# Side-chain edits to a minibinder against a Flammeovirgaceae acyl-CoA thioesterase

Target, acyl-CoA thioesterase from a Flammeovirgaceae bacterium: MRIIAQSQDIDELQHVNNIVYLNWVQEVAKEHWKLRATPVVFNTYKWVVVNHNITYKKSVKLGDEVLIKTQVSKEVKGALWGRAVWIFDSANILVAEANTQWCLVDAQSLRPKRITQEIISTFINNG

Starting minibinder, 65 residues: SSRAERLARLQRELQAMARARGFEVLFMSDDIIAILPKNGNKTDAERIAMVDLVLERLRRFRESQ

The predicted pose of the binder on its target:
């Protein structure tokens, strides 16, 4: 997923602030989920981020294009699933790396739900 | 009061409740962006329970409108 840092993304030090990185992590995860889930599954469940650890390696400035790559963990833990996110600049330099956890929630009841094999198979081929 | 004002009050109450239990809740408009531990010693069960608690209050609000 490609994103260009906008003026609303920049803090007073001319760098992308932490909440913007959290938003980017959410957007790439939502895009990945939308591309992989069936319409029924996509509308049945939602995800809430419940852990976010980010390491900044290089600053991102106004007008920079970033490429965001993401991968789910191979293992789930009840209602929780880990996701790694890597953010690269236009020169393919890693500028940030995030390790996240997401909680599966039923979209109607708003209750946490155990991650089933149906959910796992949206991102991981079940050979 | 308007729906927007009532929602903003609920969001502030949820943030205060979560902070008291060592969590931060982040909202964008009506959506929860994140429910994050403020300190790194929360178990998986504690994280799931906080999601459940926060979303219970939002569900009740939605149903009362």
């Amino acid at each position: 997923m490609r994103i260009i840092a906008q003026s609303q993304d920049i803090d007073e030090l001319q760098h992308v602030n932490n909440i913007v990185y959290l938003n980017w992590v959410q957007e790439v995860a939502k895009e990945h989920w939308k591309l992989r889930a069936t319409p029924v599954v996509f509308n049945t469940y939602k995800w809430v981020v419940v852990n976010h650890n980010i390491t900044y390696k290089k600053s991102v400035k106004l007008g920079d294009e970033v490429l965001i790559k993401t991968q789910v963990s191979k293992e789930v833990k009840g209602a929780l699933w880990g996701r790694a996110v890597w953010i690269f600049d236009s020169a393919n330099i890693l500028v940030a790396e995030a390790n996240t956890q997401w909680c599966l929630v039923d979209a109607q009841s708003l209750r946490p739900k155990r991650i089933t094999q149906e959910i796992i198979s949206t991102f991981i081929n079940n050979g | 009061s308007s729906r927007a004002e009532r929602l903003a009050r609920l969001q502030r109450e949820l943030q205060a409740m979560a902070r008291a239990r060592g969590f931060e809740v982040l909202f964008m408009s009506d959506d929860i962006i994140a429910i994050l531990p403020k300190n790194g010693n929360k178990t998986d069960a504690e994280r799931i329970a906080m999601v459940d608690l926060v979303l219970e209050r939002l569900r009740r609000f939605r149903e009362s409108q």

The site centres on a target strand running through V48, V49, V50, N51 and H52. Around it lie the helical residues L22 and Q26, the strand residues L80 and C103, and loops bearing K77 and L110 to P112. The starting binder pairs its second strand with the target strand through backbone hydrogen bonds between its I35 and target V49, while its second helix lies across L80, C103 and the loops.

All complexes described here are computer models, and all binding outcomes are predicted from them rather than measured. Each candidate is built on, and compared with, the best design up to that point, called the template.

## L36->M

After L36->M, the binder is predicted to hold on to the target more loosely than the template does. L36, on the binder's second strand, rests against target V50, N51 and H52. Methionine keeps N51 and H52 but loses V50. Binder A34 gains contact with target V49, while binder I33 stops packing against target Q26. Leucine's branched tip may fit beside V50 better than a flexible, unbranched chain. The template keeps L36.

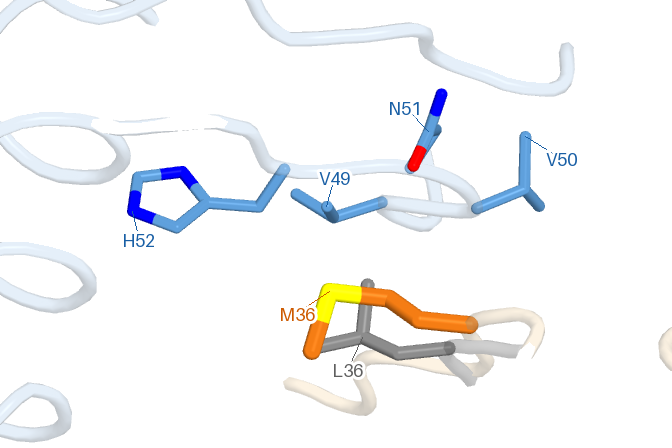
L36->M beside target V49, V50, N51 and H52, with the old side chain in gray, the new one in orange and target residues in blue. Dashes in these pictures mark polar contacts in a single prediction; only those that persist from model to model count as bonds in the text.

## E63->D

E63->D leaves the binder a stronger one in the prediction. Position 63 lies near the end of the second helix, and neither acid makes a lasting contact with the target. Binder L36 gains contact with target V49, but how a shorter side chain so far along the binder would cause this is unclear. The candidate becomes the template.

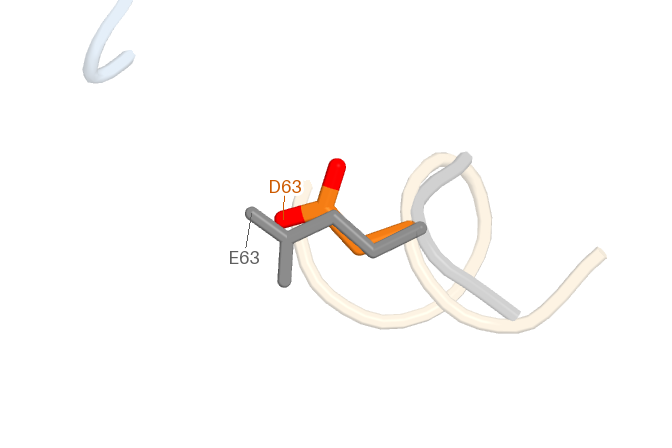
E63->D, with no target residue near enough to be drawn.

## M28->E

Relative to the template, M28->E may render the binder more potent at binding the modelled target. M28, on the first strand, only grazes target N23, and the glutamate has no regular partner on the target. Binder L36 also loses contact with target H52. A charged group may suit a largely unburied position better than methionine, but the contacts do not account for the gain. E28 is carried forward.

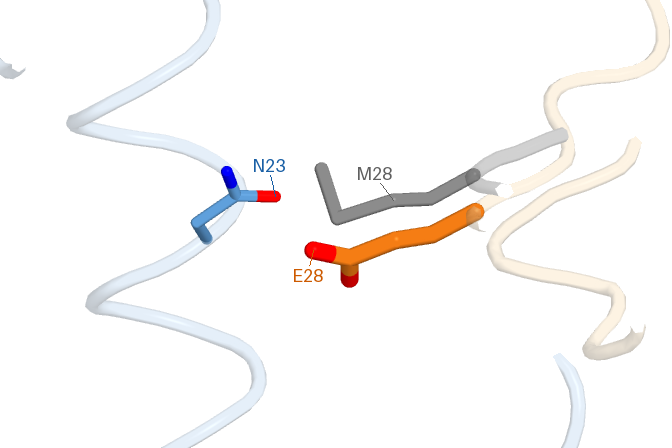
M28->E near target N23.

## R47->M

In this model, R47->M appears to leave the binder worse at binding the target. In the template, R47 on the second helix lies against target V50. Methionine does the same, and binder I48 gains contact with target A79. The edit removes a positive charge while keeping a long side chain, and the contacts give no clear reason for the decline. The edit is dropped.

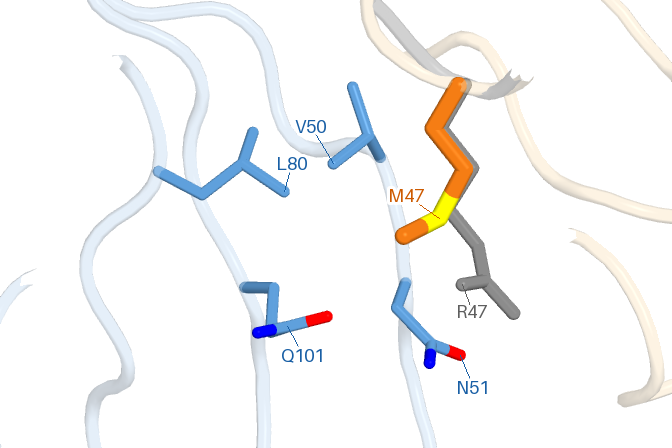
R47->M among target V50, N51, L80 and Q101.

## I48->V

In the presence of I48->V, predicted binding to the target appears diminished. I48, on the second helix, sits against target L80 and P112, and valine touches both as well. Valine is smaller by one carbon, so it probably fills the space between these nonpolar residues less completely. The template keeps I48.

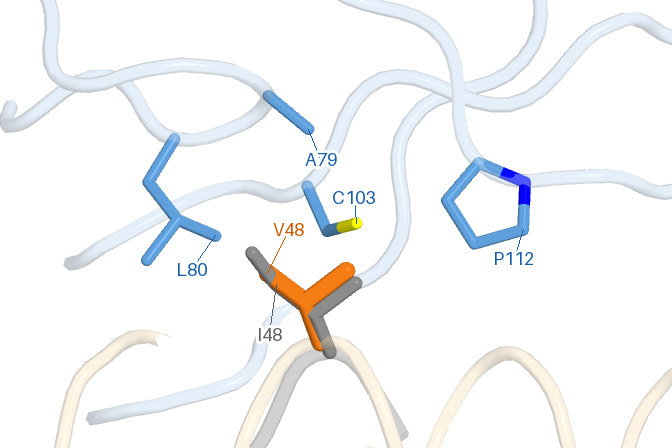
I48->V with target A79, L80, C103 and P112.

## I35->V + R59->E + R62->F

According to the prediction, the I35->V + R59->E + R62->F variant binds the target far worse than the template. The model cannot place this binder with confidence, so its new contacts cannot be read. In the template, I35 leans on target V48 and pairs with the V49 backbone. On the second helix, R59 lies against target L110, and R62 hydrogen bonds to the backbone of target Q108.

The edits shrink a strand side chain, reverse a charge and remove a hydrogen bond donor all at once, and this candidate cannot separate their effects. None is retained.

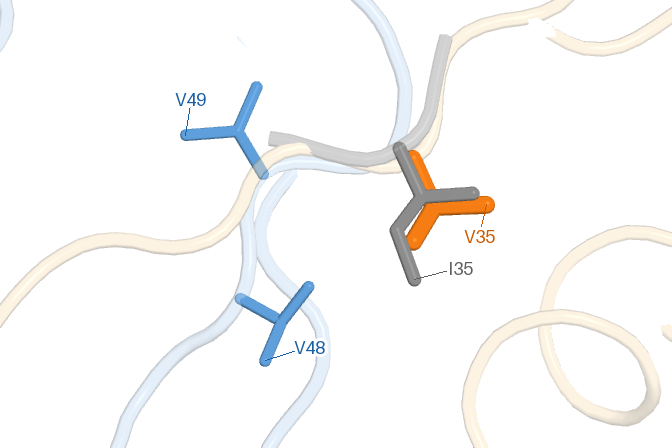
The I35->V edit of this candidate, with target V48 and V49.

## D52->W

After D52->W, the binder is expected to hold on to the target much more loosely than the template does. D52, on the second helix, touches target R111 and P112 and forms a salt bridge with R111. Tryptophan keeps only P112, and binder I33 loses its packing against target Q26. A bulky, neutral ring cannot pair with the arginine's charge, which probably explains much of the loss. D52 stays.

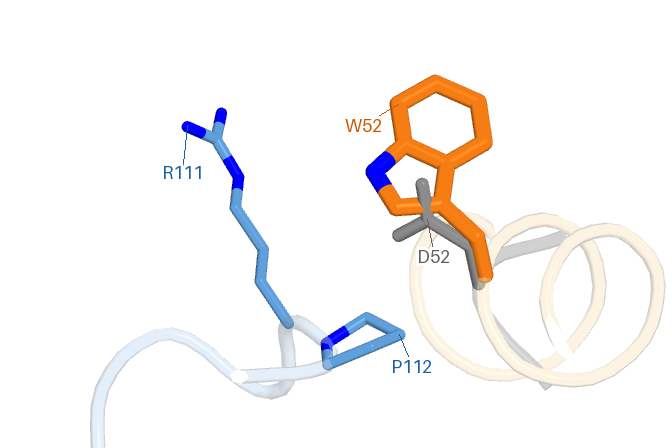
D52->W beside target R111 and P112.

## A20->E + R47->A + E56->D

A20->E + R47->A + E56->D leaves the binder a stronger one, as modelled. Position 20 on the first helix and position 56 on the second stay clear of the target before and after. At position 47, the arginine's contact with target V50 dwindles to a light touch from alanine.

The set makes the binder more negative, which could suit a site bearing K77 and R111. However, R47->M also removes a positive charge and fares worse, so charge alone is an incomplete explanation. No single edit can be credited, although arginine is evidently dispensable at 47 in this combination. All three edits enter the template.

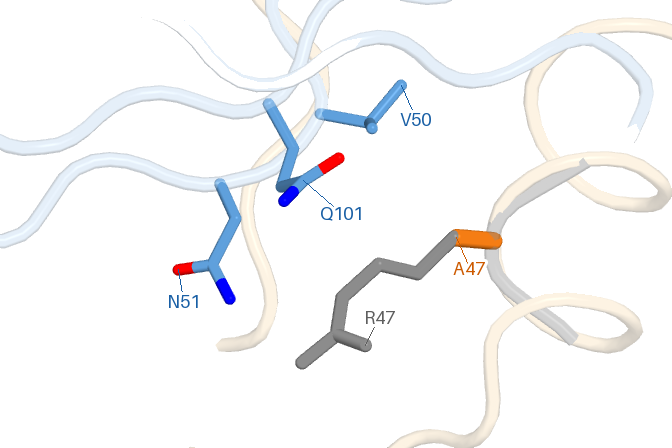
The R47->A edit of this candidate, with target V50, N51 and Q101.

## D44->F

D44->F may render the binder far less potent than the template at binding the target in the model. D44, early in the second helix, forms a salt bridge with target K77 and touches L80. Phenylalanine lies against K77, L80 and Q101 but cannot make the salt bridge. Packing is also lost between binder I33 and target Q26, binder I35 and target V48, and binder D52 and target R111. These scattered losses suggest that the ring shifts the whole binder, besides removing a charge pair. The edit is not kept.

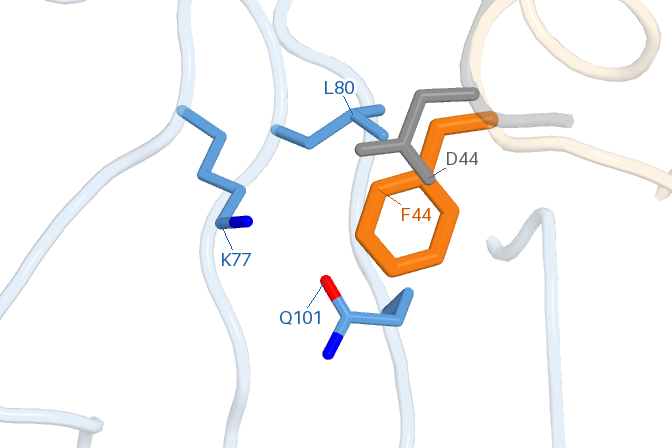
D44->F with target K77, L80 and Q101.

## I32->Q

In this model, I32->Q appears to leave the binder about as good at binding the target as the template. I32, on the second strand, only brushes target V48. Glutamine hydrogen bonds to target Q26 and K30, and binder E28 gains a hydrogen bond to Q26. In exchange, binder I33 loses both its backbone hydrogen bond and its packing with Q26, and binder A34 leaves target V49. The new polar contacts seem to replace the old ones without net benefit. The template is unchanged.

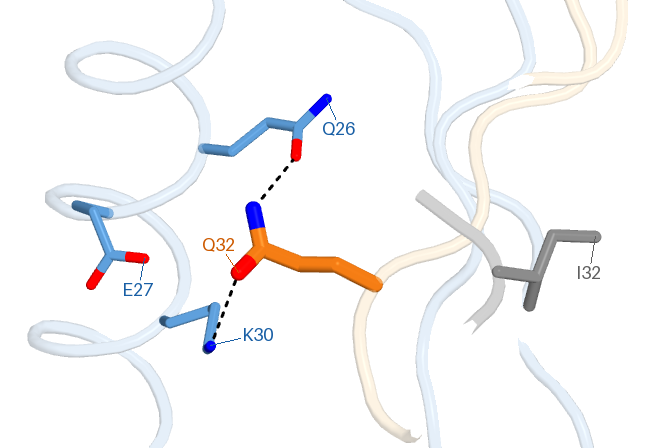
I32->Q with target Q26, E27 and K30, the old binder superimposed on the new pose.

## I35->F + D44->E + D52->E

In the presence of I35->F + D44->E + D52->E, computed binding to the target appears greatly diminished. F35 retains the V48 contact and the V49 backbone pairing, and also reaches target V50. E44 preserves the salt bridge to target K77 and the contact with L80. E52 still touches target P112 but loses R111, salt bridge included.

Binder P37 gains contact with target N51, but L36 loses target V50 and N51, and I33 no longer packs against target Q26. Binder R59 also comes close to the like charge of target R111. All three side chains grow, which may disturb the fit, but none can be blamed individually. Retaining a charge evidently does not guarantee retaining its salt bridge. The set is discarded.

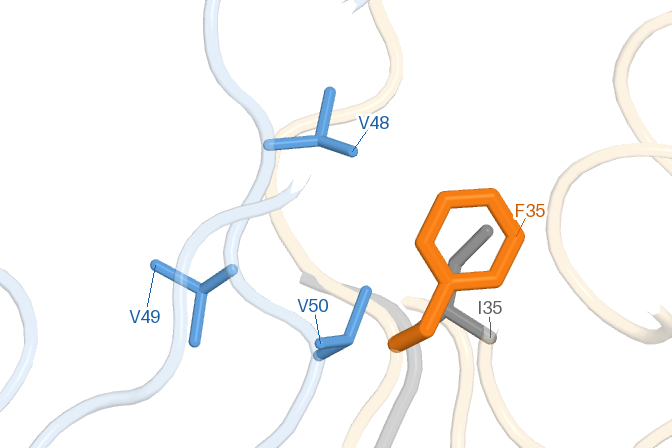
The I35->F edit of this candidate, with target V48, V49 and V50.

## I35->V

According to the prediction, the I35->V variant binds the target about as well as the template. Valine preserves the backbone pairing with target V49 but loses the contact with V48, and binder V51 loses target C103. Both isoleucine and valine are beta-branched and favor strands, so the pairing may matter more here than side-chain reach.

This result suggests that the poor prediction for I35->V + R59->E + R62->F owes more to one or both arginine edits, though the template has changed since then. I35 remains.

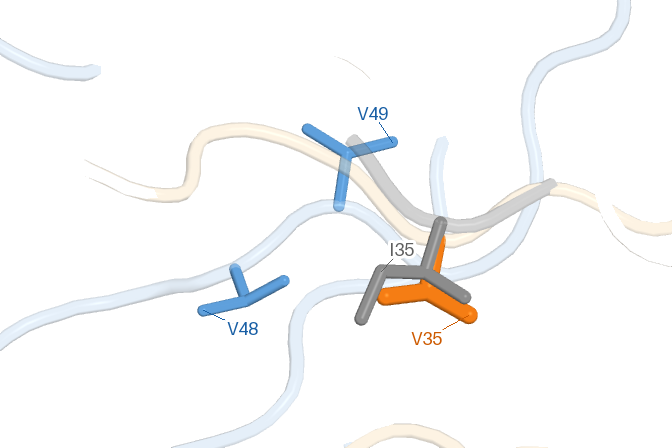
I35->V beside target V48 and V49.

## P37->V

After P37->V, the modelled binder holds on to the target far more loosely than the template does. At this second-strand position, proline and valine alike only skim target V50 and N51, and the changes appear elsewhere. Binder I33 loses its backbone hydrogen bond to target Q26, L36 loses target V50, and D44 loses its salt bridge with target K77. Binder D31 gains a salt bridge with target K46, while R59 approaches the similarly charged target R111.

Proline restricts the backbone, and here it may help set the strand and the following helix in their binding arrangement. P37 is retained.

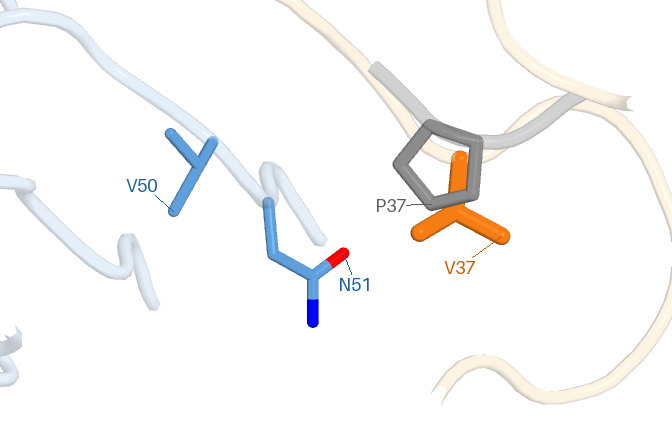
P37->V next to target V50 and N51.

## L36->F

L36->F leaves the binder a much weaker one by prediction. Leucine sits firmly against target V50 and N51, whereas phenylalanine makes only glancing contact with these and with L22. Neighboring binder I35 also loses target V48. Both methionine and phenylalanine give up close contact with V50, which suggests that this position needs leucine's shape as well as its hydrophobicity. The template keeps L36.

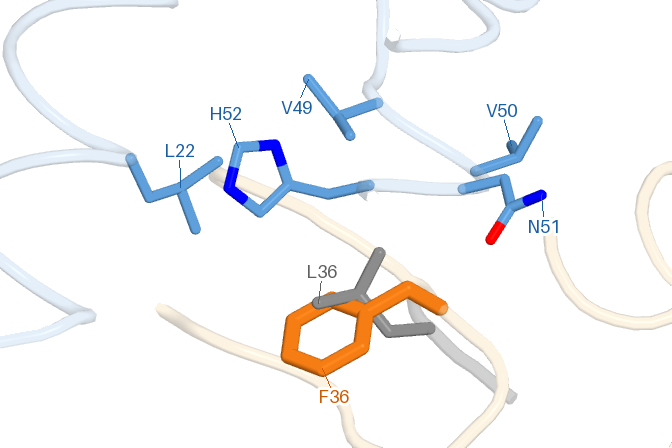
L36->F among target L22, V49, V50, N51 and H52.

## L58->I

L58->I may render the binder about equally potent at binding the target, relative to the template, in this prediction. Either residue at this second-helix position makes only marginal contact with target L110. Moving the branch point at the rim of the interface seems to matter little. The edit is not adopted.

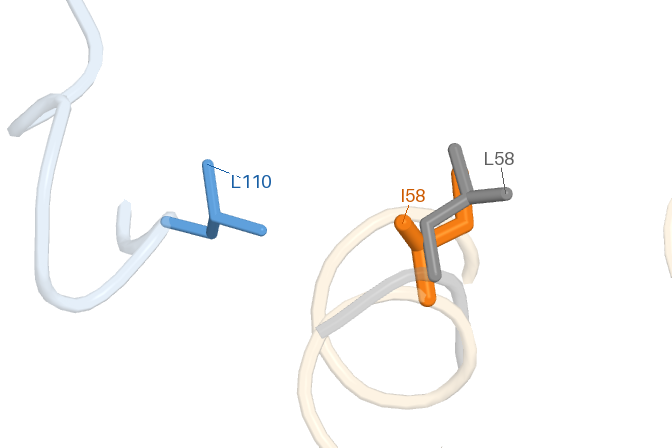
L58->I near target L110.

## V51->A

In this model, V51->A appears to leave the binder worse at binding the target. V51, on the second helix, meets target C103. Alanine falls short of C103 and only grazes V50, and adjacent binder D52 loses its packing against target R111. As with I48->V, trimming a nonpolar side chain on this face probably leaves space unfilled. V51 stays.

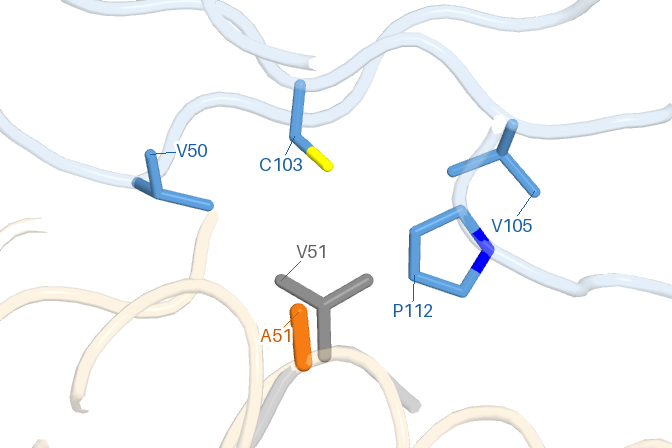
V51->A with target V50, C103, V105 and P112.

## S2->T

In the presence of S2->T, predicted binding to the target appears essentially unaffected. Position 2 lies in the binder's N-terminal loop, where neither small hydroxyl side chain engages the target. The template stands.

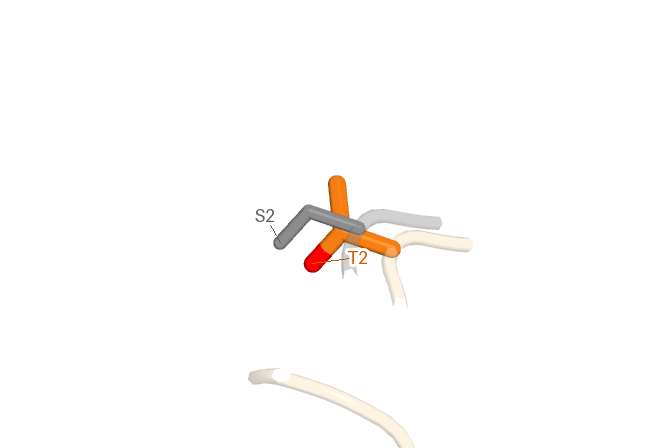
S2->T, with no target residue within drawing range.

## Final design

The best design overall carries A20->E + M28->E + R47->A + E56->D + E63->D. It is predicted to bind far better than the starting design, and its interface is modelled with confidence.

Final sequence: SSRAERLARLQRELQAMARERGFEVLFESDDIIAILPKNGNKTDAEAIAMVDLVLDRLRRFRDSQ

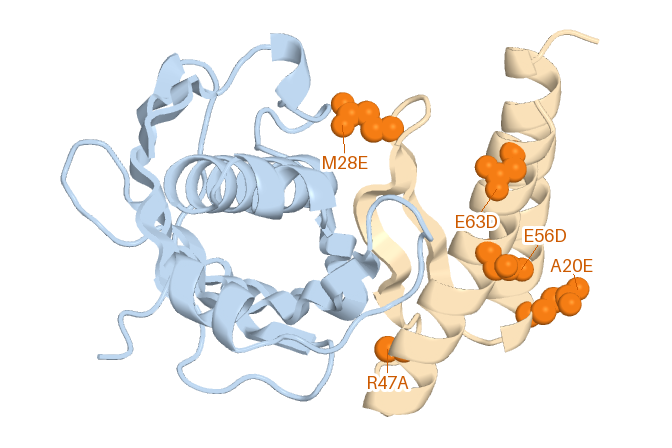
The final complex, with the target in pale blue, the binder in pale orange and the side chains that differ from the start as orange spheres.

## What the target wants from a binder

The predictions favor a binder strand that pairs with target V49 through the backbone at position 35, where isoleucine or valine serves. On the same strand, I33 meets target Q26, A34 meets V49, and leucine is preferred at 36 against V50 and N51. Proline is favored at 37 despite its slight contact.

On the second helix, the models favor nonpolar side chains that fill the interface: I48 against target L80 and P112, and V51 against C103. L55, which is not varied, covers target V105 and L110. Aspartates at 44 and 52 pair with target K77 and R111. R59 lies along target S109 and L110, and R62 hydrogen bonds to the Q108 backbone. The evidence for keeping these arginines comes only from a combined edit.

The predictions disfavor aromatic rings at 36, 44 and 52, methionine at 36 and 47, smaller side chains at 48 and 51, and valine at 37. The retained edits leave the main contact residues intact and instead place acids away from the interface and alanine at its edge, with benefits that direct contacts do not explain.